Engineer: The target is a YbaK/aminoacyl-tRNA synthetase-associated domain-containing protein from Salinivibrio.

Target sequence: MTGTPPLSGQQTALLQSLKAHGISVKIYRHQPVYTCEQADALGLHTDANPTKNLLLKDRKGKQFFLVVLPGKATVNLAGLSEALGTSRLSFASSQQLDTYLQAQSGAVSVFDVMNDPEHRVSLVIANAIWQVQAVECQPFCHDQTWVIATQDLARWLQGIGRRYQTVDHQ

Starting minibinder: VNLNFSKESLEEFVEFLQKVENKDFKKLSSKQKPFYVIYQQLKKEGVKDPLEKLEEIVMRYYF

Here is the predicted structure of the unmutated complex.
């Protein structure tokens, strides 16, 4: 009988939080990926929509935004800055990912907000995300793809008291 | 322009952005030089904000 590697402590905590809200996810295991292109090459048949999860900062590095977009989106930084009422947005550093979300490049997801109980990061979700039935992301890992129904994602965010802003981004 | 991205490529890119902001082009690593080439091309083309455009290009490849 072959065993599946155990989930990390962060993933176990995430599943416990989802279960407490009556939410199930489908987990696909694979070789490590770090980009949308590498994930697409895996050939997973999830029937879910890829996401792009970016930690962005304003010019002064005083405001941080976890921005969730469709995986194939062409990012419009000027449009995001205008919608959020901020100065020019840019990538946060790897150190800032670790400090604010306990996250690594290529393993950023909307679920990272569970590591931000002080709400130091503003959660921003593109309206297009709410227009599909399910999304996929890589929570706390490079070698797993988790699938969640968008209705369940919204219910989870509400259940943990996490506010978010919706923006019109294609 | 085609970029071959890895985990290290994003980390190198963020470091590159810092070097451009500090105008420290003498210290670019071999992995950062392709980003600099694209940056120079965007400047040559008269792009209003070449760094912003470069960031948007890189964001196409990451999730």
């Amino acid at each position: 009988m072959t065993g599946t590697p155990p989930l990390s402590g962060q993933q176990t905590a995430l599943l416990q939080s989802l279960k407490a809200h009556g939410i199930s996810v489908k987990i696909y295991r694979h070789q490590p990926v770090y980009t949308c292109e590498q994930a697409d090459a895996l050939g997973l048949h999830t029937d879910a929509n890829p996401t792009k999860n970016l930690l962005l900062k304003d010019r002064k590095g005083k405001q941080f935004f976890l921005v969730v977009l469709p995986g194939k989106a062409t990012v419009n930084l000027a449009g995001l800055s205008e919608a959020l009422g901020t100065s020019r947005l840019s990538f946060a550093s790897s150190q800032q990912l670790d400090t604010y979300l306990q996250a690594q490049s290529g393993a950023v997801s909307v679920f990272d907000v569970m590591n931000d109980p002080e709400h130091r990061v503003s959660l921003v979700i593109a309206n297009a995300i709410w227009q599909v039935q399910a999304v996929e992301c890589q929570p706390f890992c490079h070698d797993q793809t988790w699938v969640i129904a968008t209705q369940d994602l919204a219910r989870w965010l509400q259940g943990i008291g996490r506010r978010y802003q919706t923006v019109d981004h294609q | 322009v085609n970029l071959n991205f890895s985990k290290e490529s994003l980390e190198e890119f963020v470091e590159f952005l810092q070097k451009v902001e500090n105008k420290d082009f003498k210290k670019l690593s071999s992995k950062q030089k392709p980003f600099y080439v694209i940056y120079q091309q965007l400047k040559k083309e008269g792009v209003k904000d070449p760094l912003e455009k470069l960031e948007e290009i890189v964001m196409r490849y990451y999730f």

Analyst: None of these binders has been made or tested; structures and outcomes alike are predictions.

Engineer: Round 1 swaps the binder's Glu56→Asp. Glu56 rests against target Val75 and Leu77 and hydrogen-bonds to the Leu77 backbone. Is predicted binding preserved?

Analyst: No, it's greatly reduced, so the starting design remains the incumbent. No reliable pose emerges to explain why.

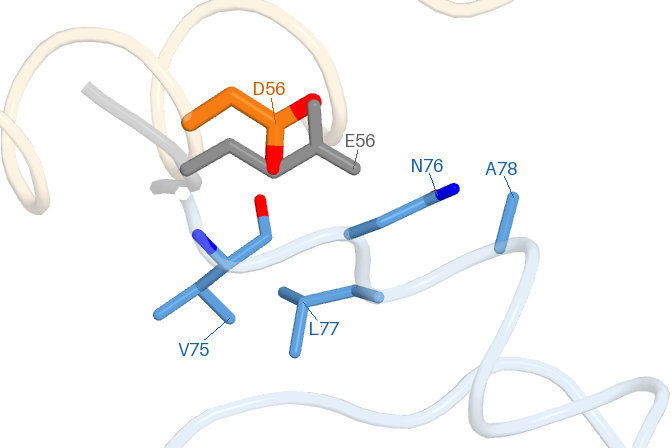
Glu56→Asp near target Val75 and Leu77, with the old side chain gray, the new one orange and target residues blue. Each close-up shows one of several predicted models, with close polar atoms joined by dashes; the text follows the consensus of the predictions, so the two can differ.

Engineer: Round 2 is Glu55→Phe. Glu55 salt-bridges to target Arg88, touches Ser90 and Phe91, and hydrogen-bonds to the Phe91 backbone. Does the variant hold on as well?

Analyst: No, it's predicted to hold far less well, and its placement is uncertain. Phenylalanine cannot make those polar bonds, a likely cost.

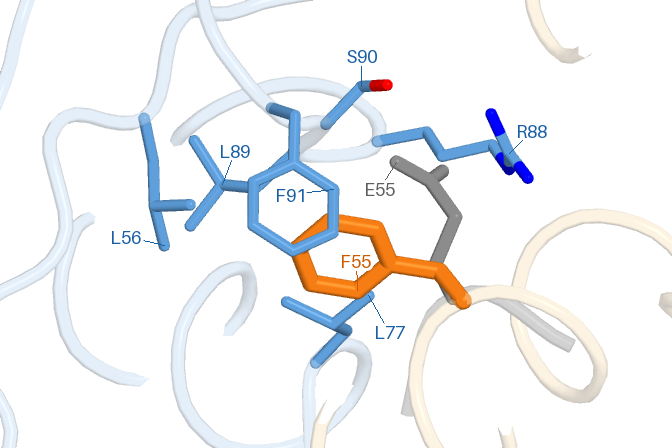
Glu55→Phe laid onto the earlier pose, near target Arg88, Ser90 and Phe91.

Engineer: Round 3 is Met59→Ile. Met59 lies against target Leu54, Val75, Leu77 and Phe91, its backbone bonded to Lys52. Harmful or helpful?

Analyst: Harmful, by prediction, with no dependable pose. Perhaps branching beside the backbone suits this helical site poorly.

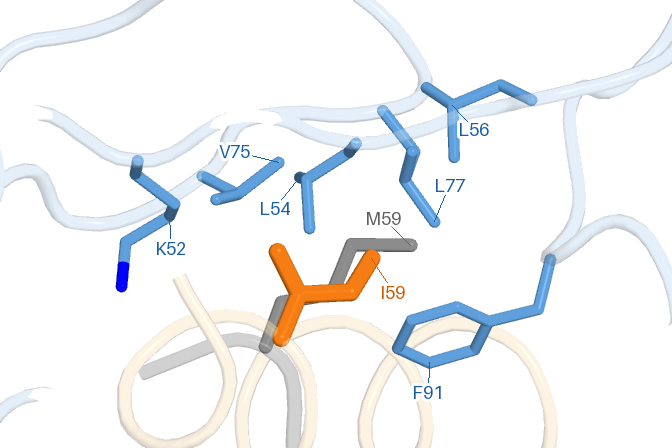
Met59→Ile laid onto the earlier pose, near target Leu54, Val75, Leu77 and Phe91.

Engineer: Round 4 is Phe63→Thr, at the binder's tail. Phe63 touches target Val33, Thr35, Cys36, Ala39 and Gln138. Is binding preserved?

Analyst: No, predicted binding falls sharply. The pose is unresolved, but threonine may be too short for this patch.

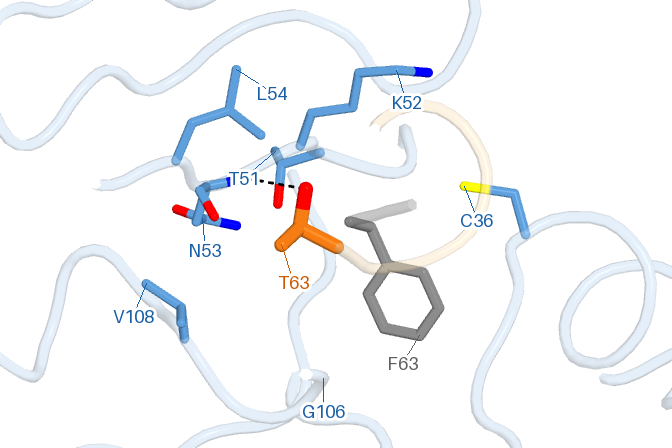
Phe63→Thr with target Cys36, Lys52 and Leu54.

Engineer: Round 5 combines Glu11→Asp, Leu17→Lys, Met59→Ala and Phe63→Arg. In the binder's first helix, Glu11 grazes target Ser94 and Ser105, and Leu17 grazes target Phe91; the other two sit as described. Does it hold on as well?

Analyst: Yes, and even better in the prediction, making this the incumbent. Asp11 hydrogen-bonds to target Ser94's side chain and backbone. Arg63 lies along target Tyr34 to Cys36 and hydrogen-bonds to Gln138. Ala59 retains target Lys52, Val75 and Phe91, while Lys17 only skims the surface. The added bonds may outweigh the binder's lost Glu55 salt bridge, but no swap can be credited alone.

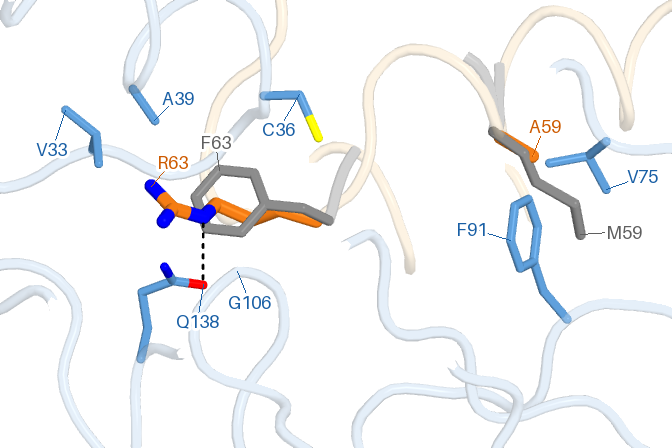
Phe63→Arg and Met59→Ala with target Cys36, Val75, Phe91 and Gln138.

Engineer: Round 6 is Val58→Tyr, in the third helix, where valine touches target Phe91. Harmful or helpful?

Analyst: Helpful, as computed, and carried forward. Tyr58 also meets target Phe91, probably offering that ring a broader surface. Binder Tyr62 gains a hydrogen bond to target Ser105, although binder Phe13 loses its contact with the ring.

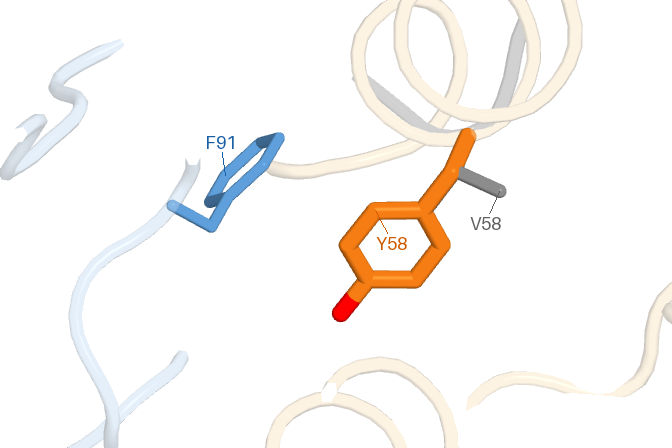
Val58→Tyr beside target Phe91.

Engineer: Round 7 brings Asp11→Ser, Glu52→Gln, Arg60→Pro and Arg63→Val. The old residues bond to target Ser94, Arg88, Lys52 and Gln138, respectively. Is binding preserved?

Analyst: No, it's predicted to be much weaker, with no trustworthy pose. Proline may disrupt the third helix, and glutamine cannot keep a salt bridge, but the effects are inseparable.

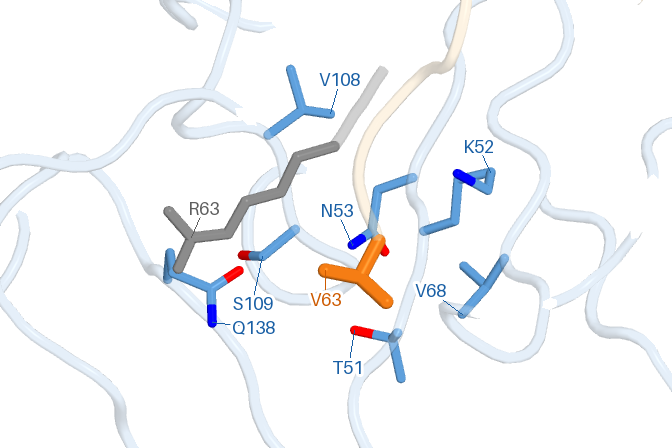
Arg63→Val laid onto the earlier pose, near target Lys52, Val108 and Gln138.

Engineer: Round 8 has Lys17→Tyr, Glu56→Met, Arg60→Gln and Arg63→Met. Lys17 brushes target Ser90 and Phe91; the others hydrogen-bond to target Leu77, Lys52 and Gln138, respectively. Does it hold on as well?

Analyst: No, its modelled hold is far weaker. Tyr17 makes little contact, and both methionines forfeit hydrogen bonds. Gln60 keeps its backbone bond to target Lys52, but binder Ala59 and Tyr62 lose theirs. Those polar losses plausibly add up.

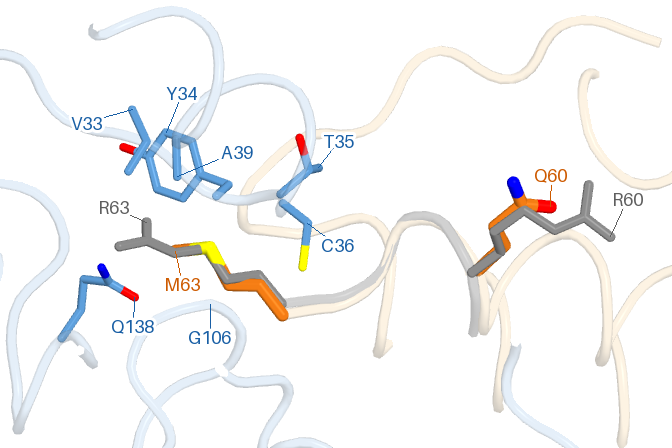
Arg63→Met and Arg60→Gln with target Val33 to Cys36 and Gln138.

Engineer: Round 9 is Tyr62→Phe. This tail residue touches target Leu54 and Phe91 and hydrogen-bonds to Ser105 and, through its backbone, Lys52. Harmful or helpful?

Analyst: Harmful, in the prediction. Phe62 keeps the packing and backbone bond but lacks the hydroxyl for target Ser105, suggesting that bond matters.

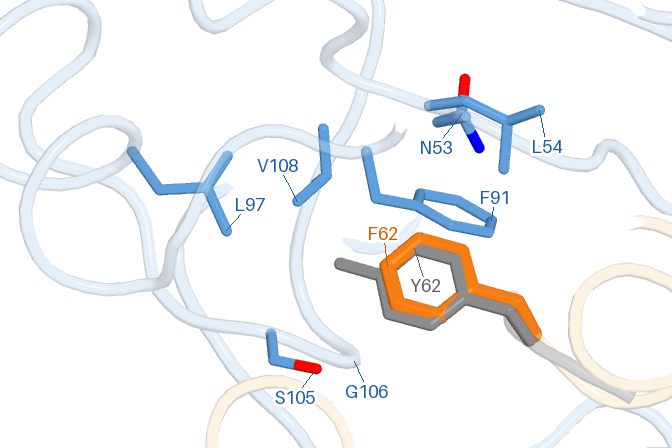
Tyr62→Phe with target Leu54, Phe91 and Ser105.

Engineer: Round 10 is Glu52→Lys, where the third helix salt-bridges to target Arg88. Is predicted binding preserved?

Analyst: No, it's reduced. Lys52 merely grazes target Ala78. Binder Asp49 picks up a bridge to target Arg88, apparently without making up for the reversed charge.

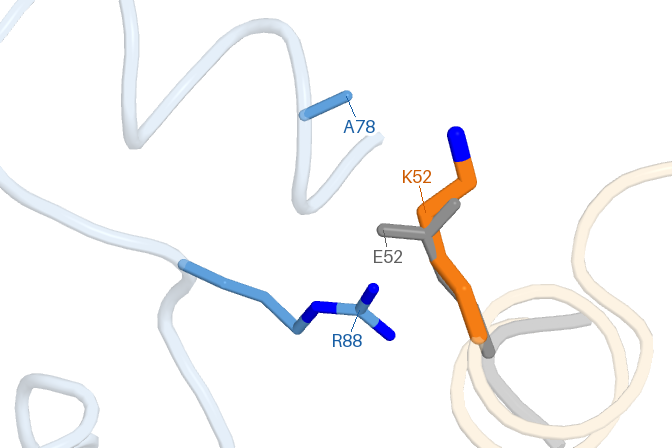
Glu52→Lys with target Ala78 and Arg88.

Engineer: Round 11 combines Lys7→Ala, Lys17→Asn, Ala59→Val and Arg63→Ile. Lys7 touches target Tyr34, Lys17 skims target Phe91, Ala59 meets target Val75 and Phe91, and Arg63 bonds to target Val33 and Gln138. Does it hold on as well?

Analyst: No, it's expected to hold far less well. The binder shifts, Ile63 moves to target Lys52 and Leu54, and binder Glu52 loses its salt bridge. Displacing the tail may contribute, as may branching at position 59.

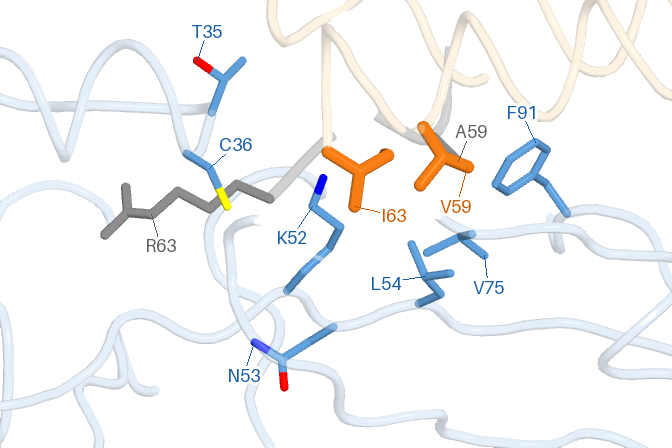
Arg63→Ile and Ala59→Val with target Lys52, Leu54, Val75 and Phe91.

Engineer: Round 12 repeats Glu56→Asp on the present incumbent, where Glu56 touches target Val75, Asn76 and Leu77. Harmful or helpful?

Analyst: Helpful here, by prediction, and it's kept. Asp56 still touches target Val75 and Asn76 and bonds to the Leu77 backbone. The contacts don't explain the reversal from round 1; perhaps the intervening swaps let a shorter side chain fit.

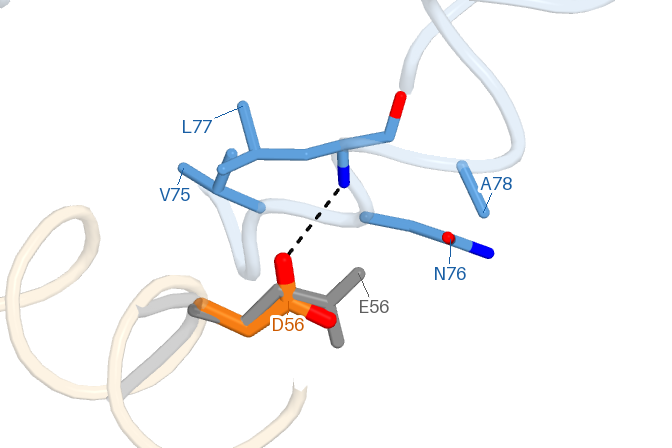
Glu56→Asp with target Val75, Asn76 and Leu77.

Engineer: Round 13 is Ala59→Glu, Arg60→Tyr and Arg63→Tyr. Ala59 faces target Val75 and Phe91, Arg60 bonds to target Lys52 and Lys72, and Arg63 to target Gln138. Is binding preserved?

Analyst: No, computed binding drops steeply, even though Glu59 salt-bridges to target Lys52 and Tyr63 still bonds to target Gln138. Binder positions 60 and 62 lose their backbone bonds to that lysine. This, or placing charge against a hydrophobic patch, could be responsible.

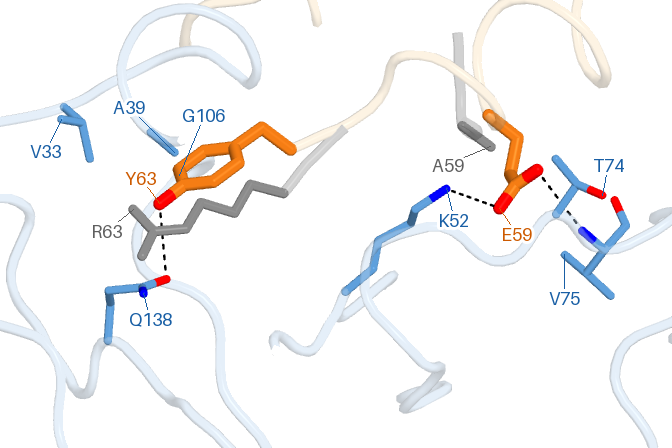
Arg63→Tyr and Ala59→Glu with target Lys52, Val75 and Gln138.

Engineer: Round 14 is Arg63→His. Arg63 touches target Thr35, Cys36 and Ala39 and bonds to Gln138. Does it hold on as well?

Analyst: Yes, about as well in the prediction; the incumbent stays. His63 packs only against target Cys36, so the Gln138 bond seems dispensable.

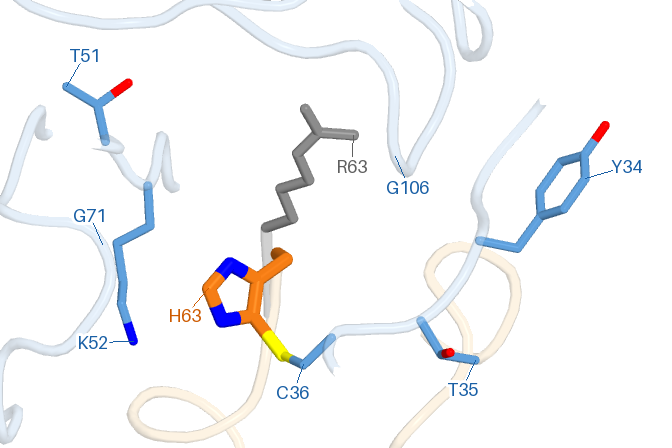
Arg63→His with target Tyr34, Thr35 and Cys36.

Engineer: Round 15 combines Val14→Ile, Tyr36→Lys and Gln41→Glu. Val14 brushes target Phe91 to Ser93; the others, in the binder's second helix, make no lasting target contact. Harmful or helpful?

Analyst: Helpful, as modelled, and all three are kept. Ile14 settles against target Ser93, and binder Asp56 gains a salt bridge to target Arg88. The other two stay off the interface. Isoleucine's extra bulk may help, though its effect isn't isolated.

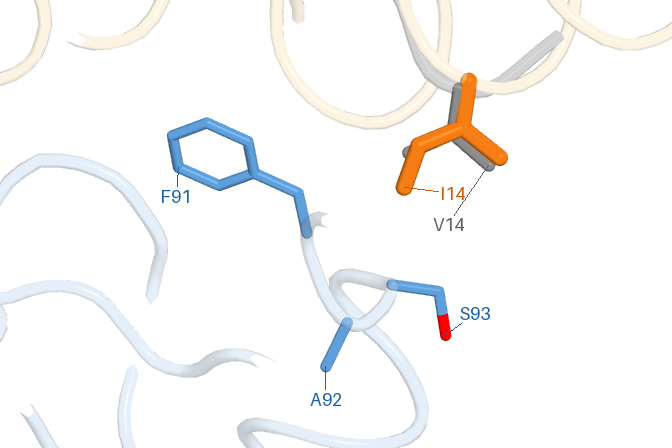
Val14→Ile with target Phe91, Ala92 and Ser93.

Engineer: Round 16 brings Phe5→Met, Leu10→Phe, Glu55→Leu and Asp56→Tyr. Phe5 touches target Thr35, and Leu10 target Phe91, Ser93, Ser94 and Ser105. The acids bond to the target backbone at Phe91 and Leu77. Is binding preserved?

Analyst: No, predicted binding is greatly reduced, with no settled pose. Removing both acids is a plausible cause, but the other swaps could contribute.

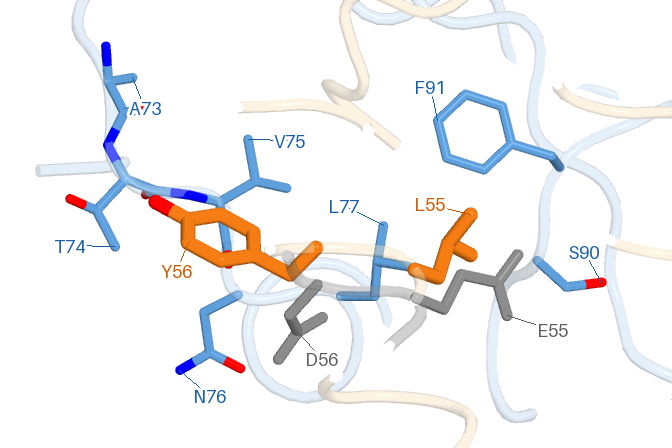
Asp56→Tyr and Glu55→Leu laid onto the earlier pose, near target Val75, Leu77 and Phe91.

Engineer: Round 17 is Lys7→Leu, Leu10→Tyr and Tyr58→Phe. Lys7 meets target Tyr34, while the other two share target Phe91. Does it hold on as well?

Analyst: No, it's predicted to hold less well. Those contacts persist, and Tyr10 adds a bond to target Ala92's backbone. However, the binder loses Asp11's bond to the target Ser94 backbone, Ile14's packing and Asp56's salt bridge. The larger residue 10 might unsettle its neighbors.

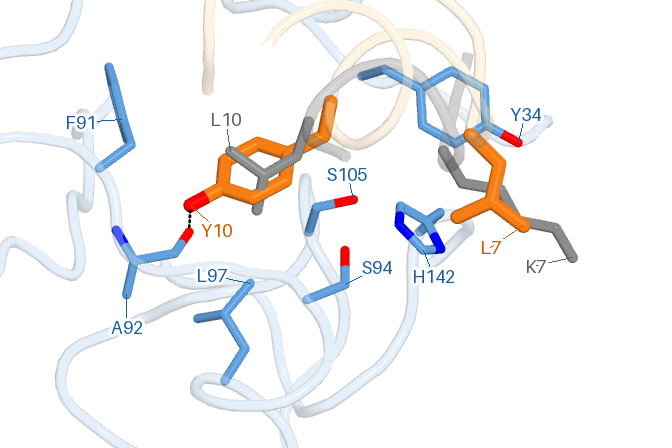
Leu10→Tyr and Lys7→Leu with target Tyr34, Phe91 and Ala92.

Engineer: Round 18 is Asp24→Glu, at a binder loop position with no stable target contact. Harmful or helpful?

Analyst: Neither; it's predicted to be roughly neutral, probably because Glu24 also stays off the target. The incumbent stands.

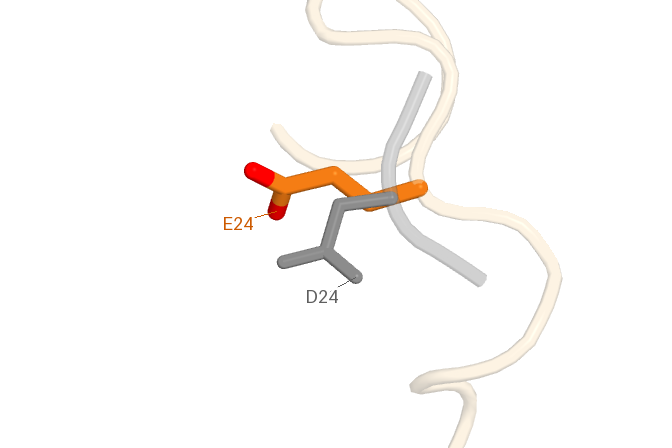
Asp24→Glu, with no target residue near enough to draw.

Engineer: Which design is best overall?

Analyst: The one from round 15, predicted to bind far better than the start, with a confidently modelled interface. It carries Glu11→Asp, Val14→Ile, Leu17→Lys, Tyr36→Lys, Gln41→Glu, Glu56→Asp, Val58→Tyr, Met59→Ala and Phe63→Arg.

Its sequence: VNLNFSKESLDEFIEFKQKVENKDFKKLSSKQKPFKVIYQELKKEGVKDPLEKLEDIYARYYR

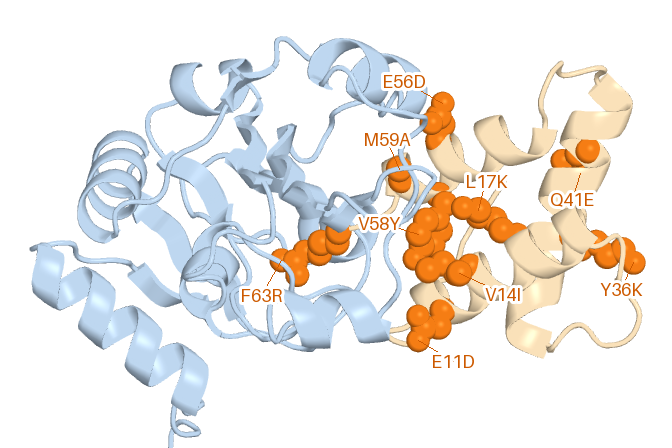
The whole final complex, target pale blue and binder pale orange, with side chains that differ from the start as orange spheres.

Engineer: What does this target want from a binder?

Analyst: The predictions favor surrounding target Phe91 with the binder's Leu10, Tyr58, small Ala59 and Tyr62, whose hydroxyl reaches target Ser105. They also favor acids on the third helix: Glu52 and Asp56 for target Arg88, and Glu55 and Asp56 for the target backbone. Binder positions 60 and 62 offer their own backbones to target Lys52.

Farther out, the binder's Asp11 and Ile14 meet target Ser94 and Ser93, and its Phe5 and Lys7 cover target Thr35 and Tyr34, though none was varied alone. Arginine or histidine suits position 63.

The predictions disfavor a positive charge at 52, phenylalanine at 55 or 62, and probably hydrophobic replacements at 56 and side chains branched beside the backbone at 59 or 63. These preferences can depend on the rest of the binder: aspartate at 56 is favored only after other positions change.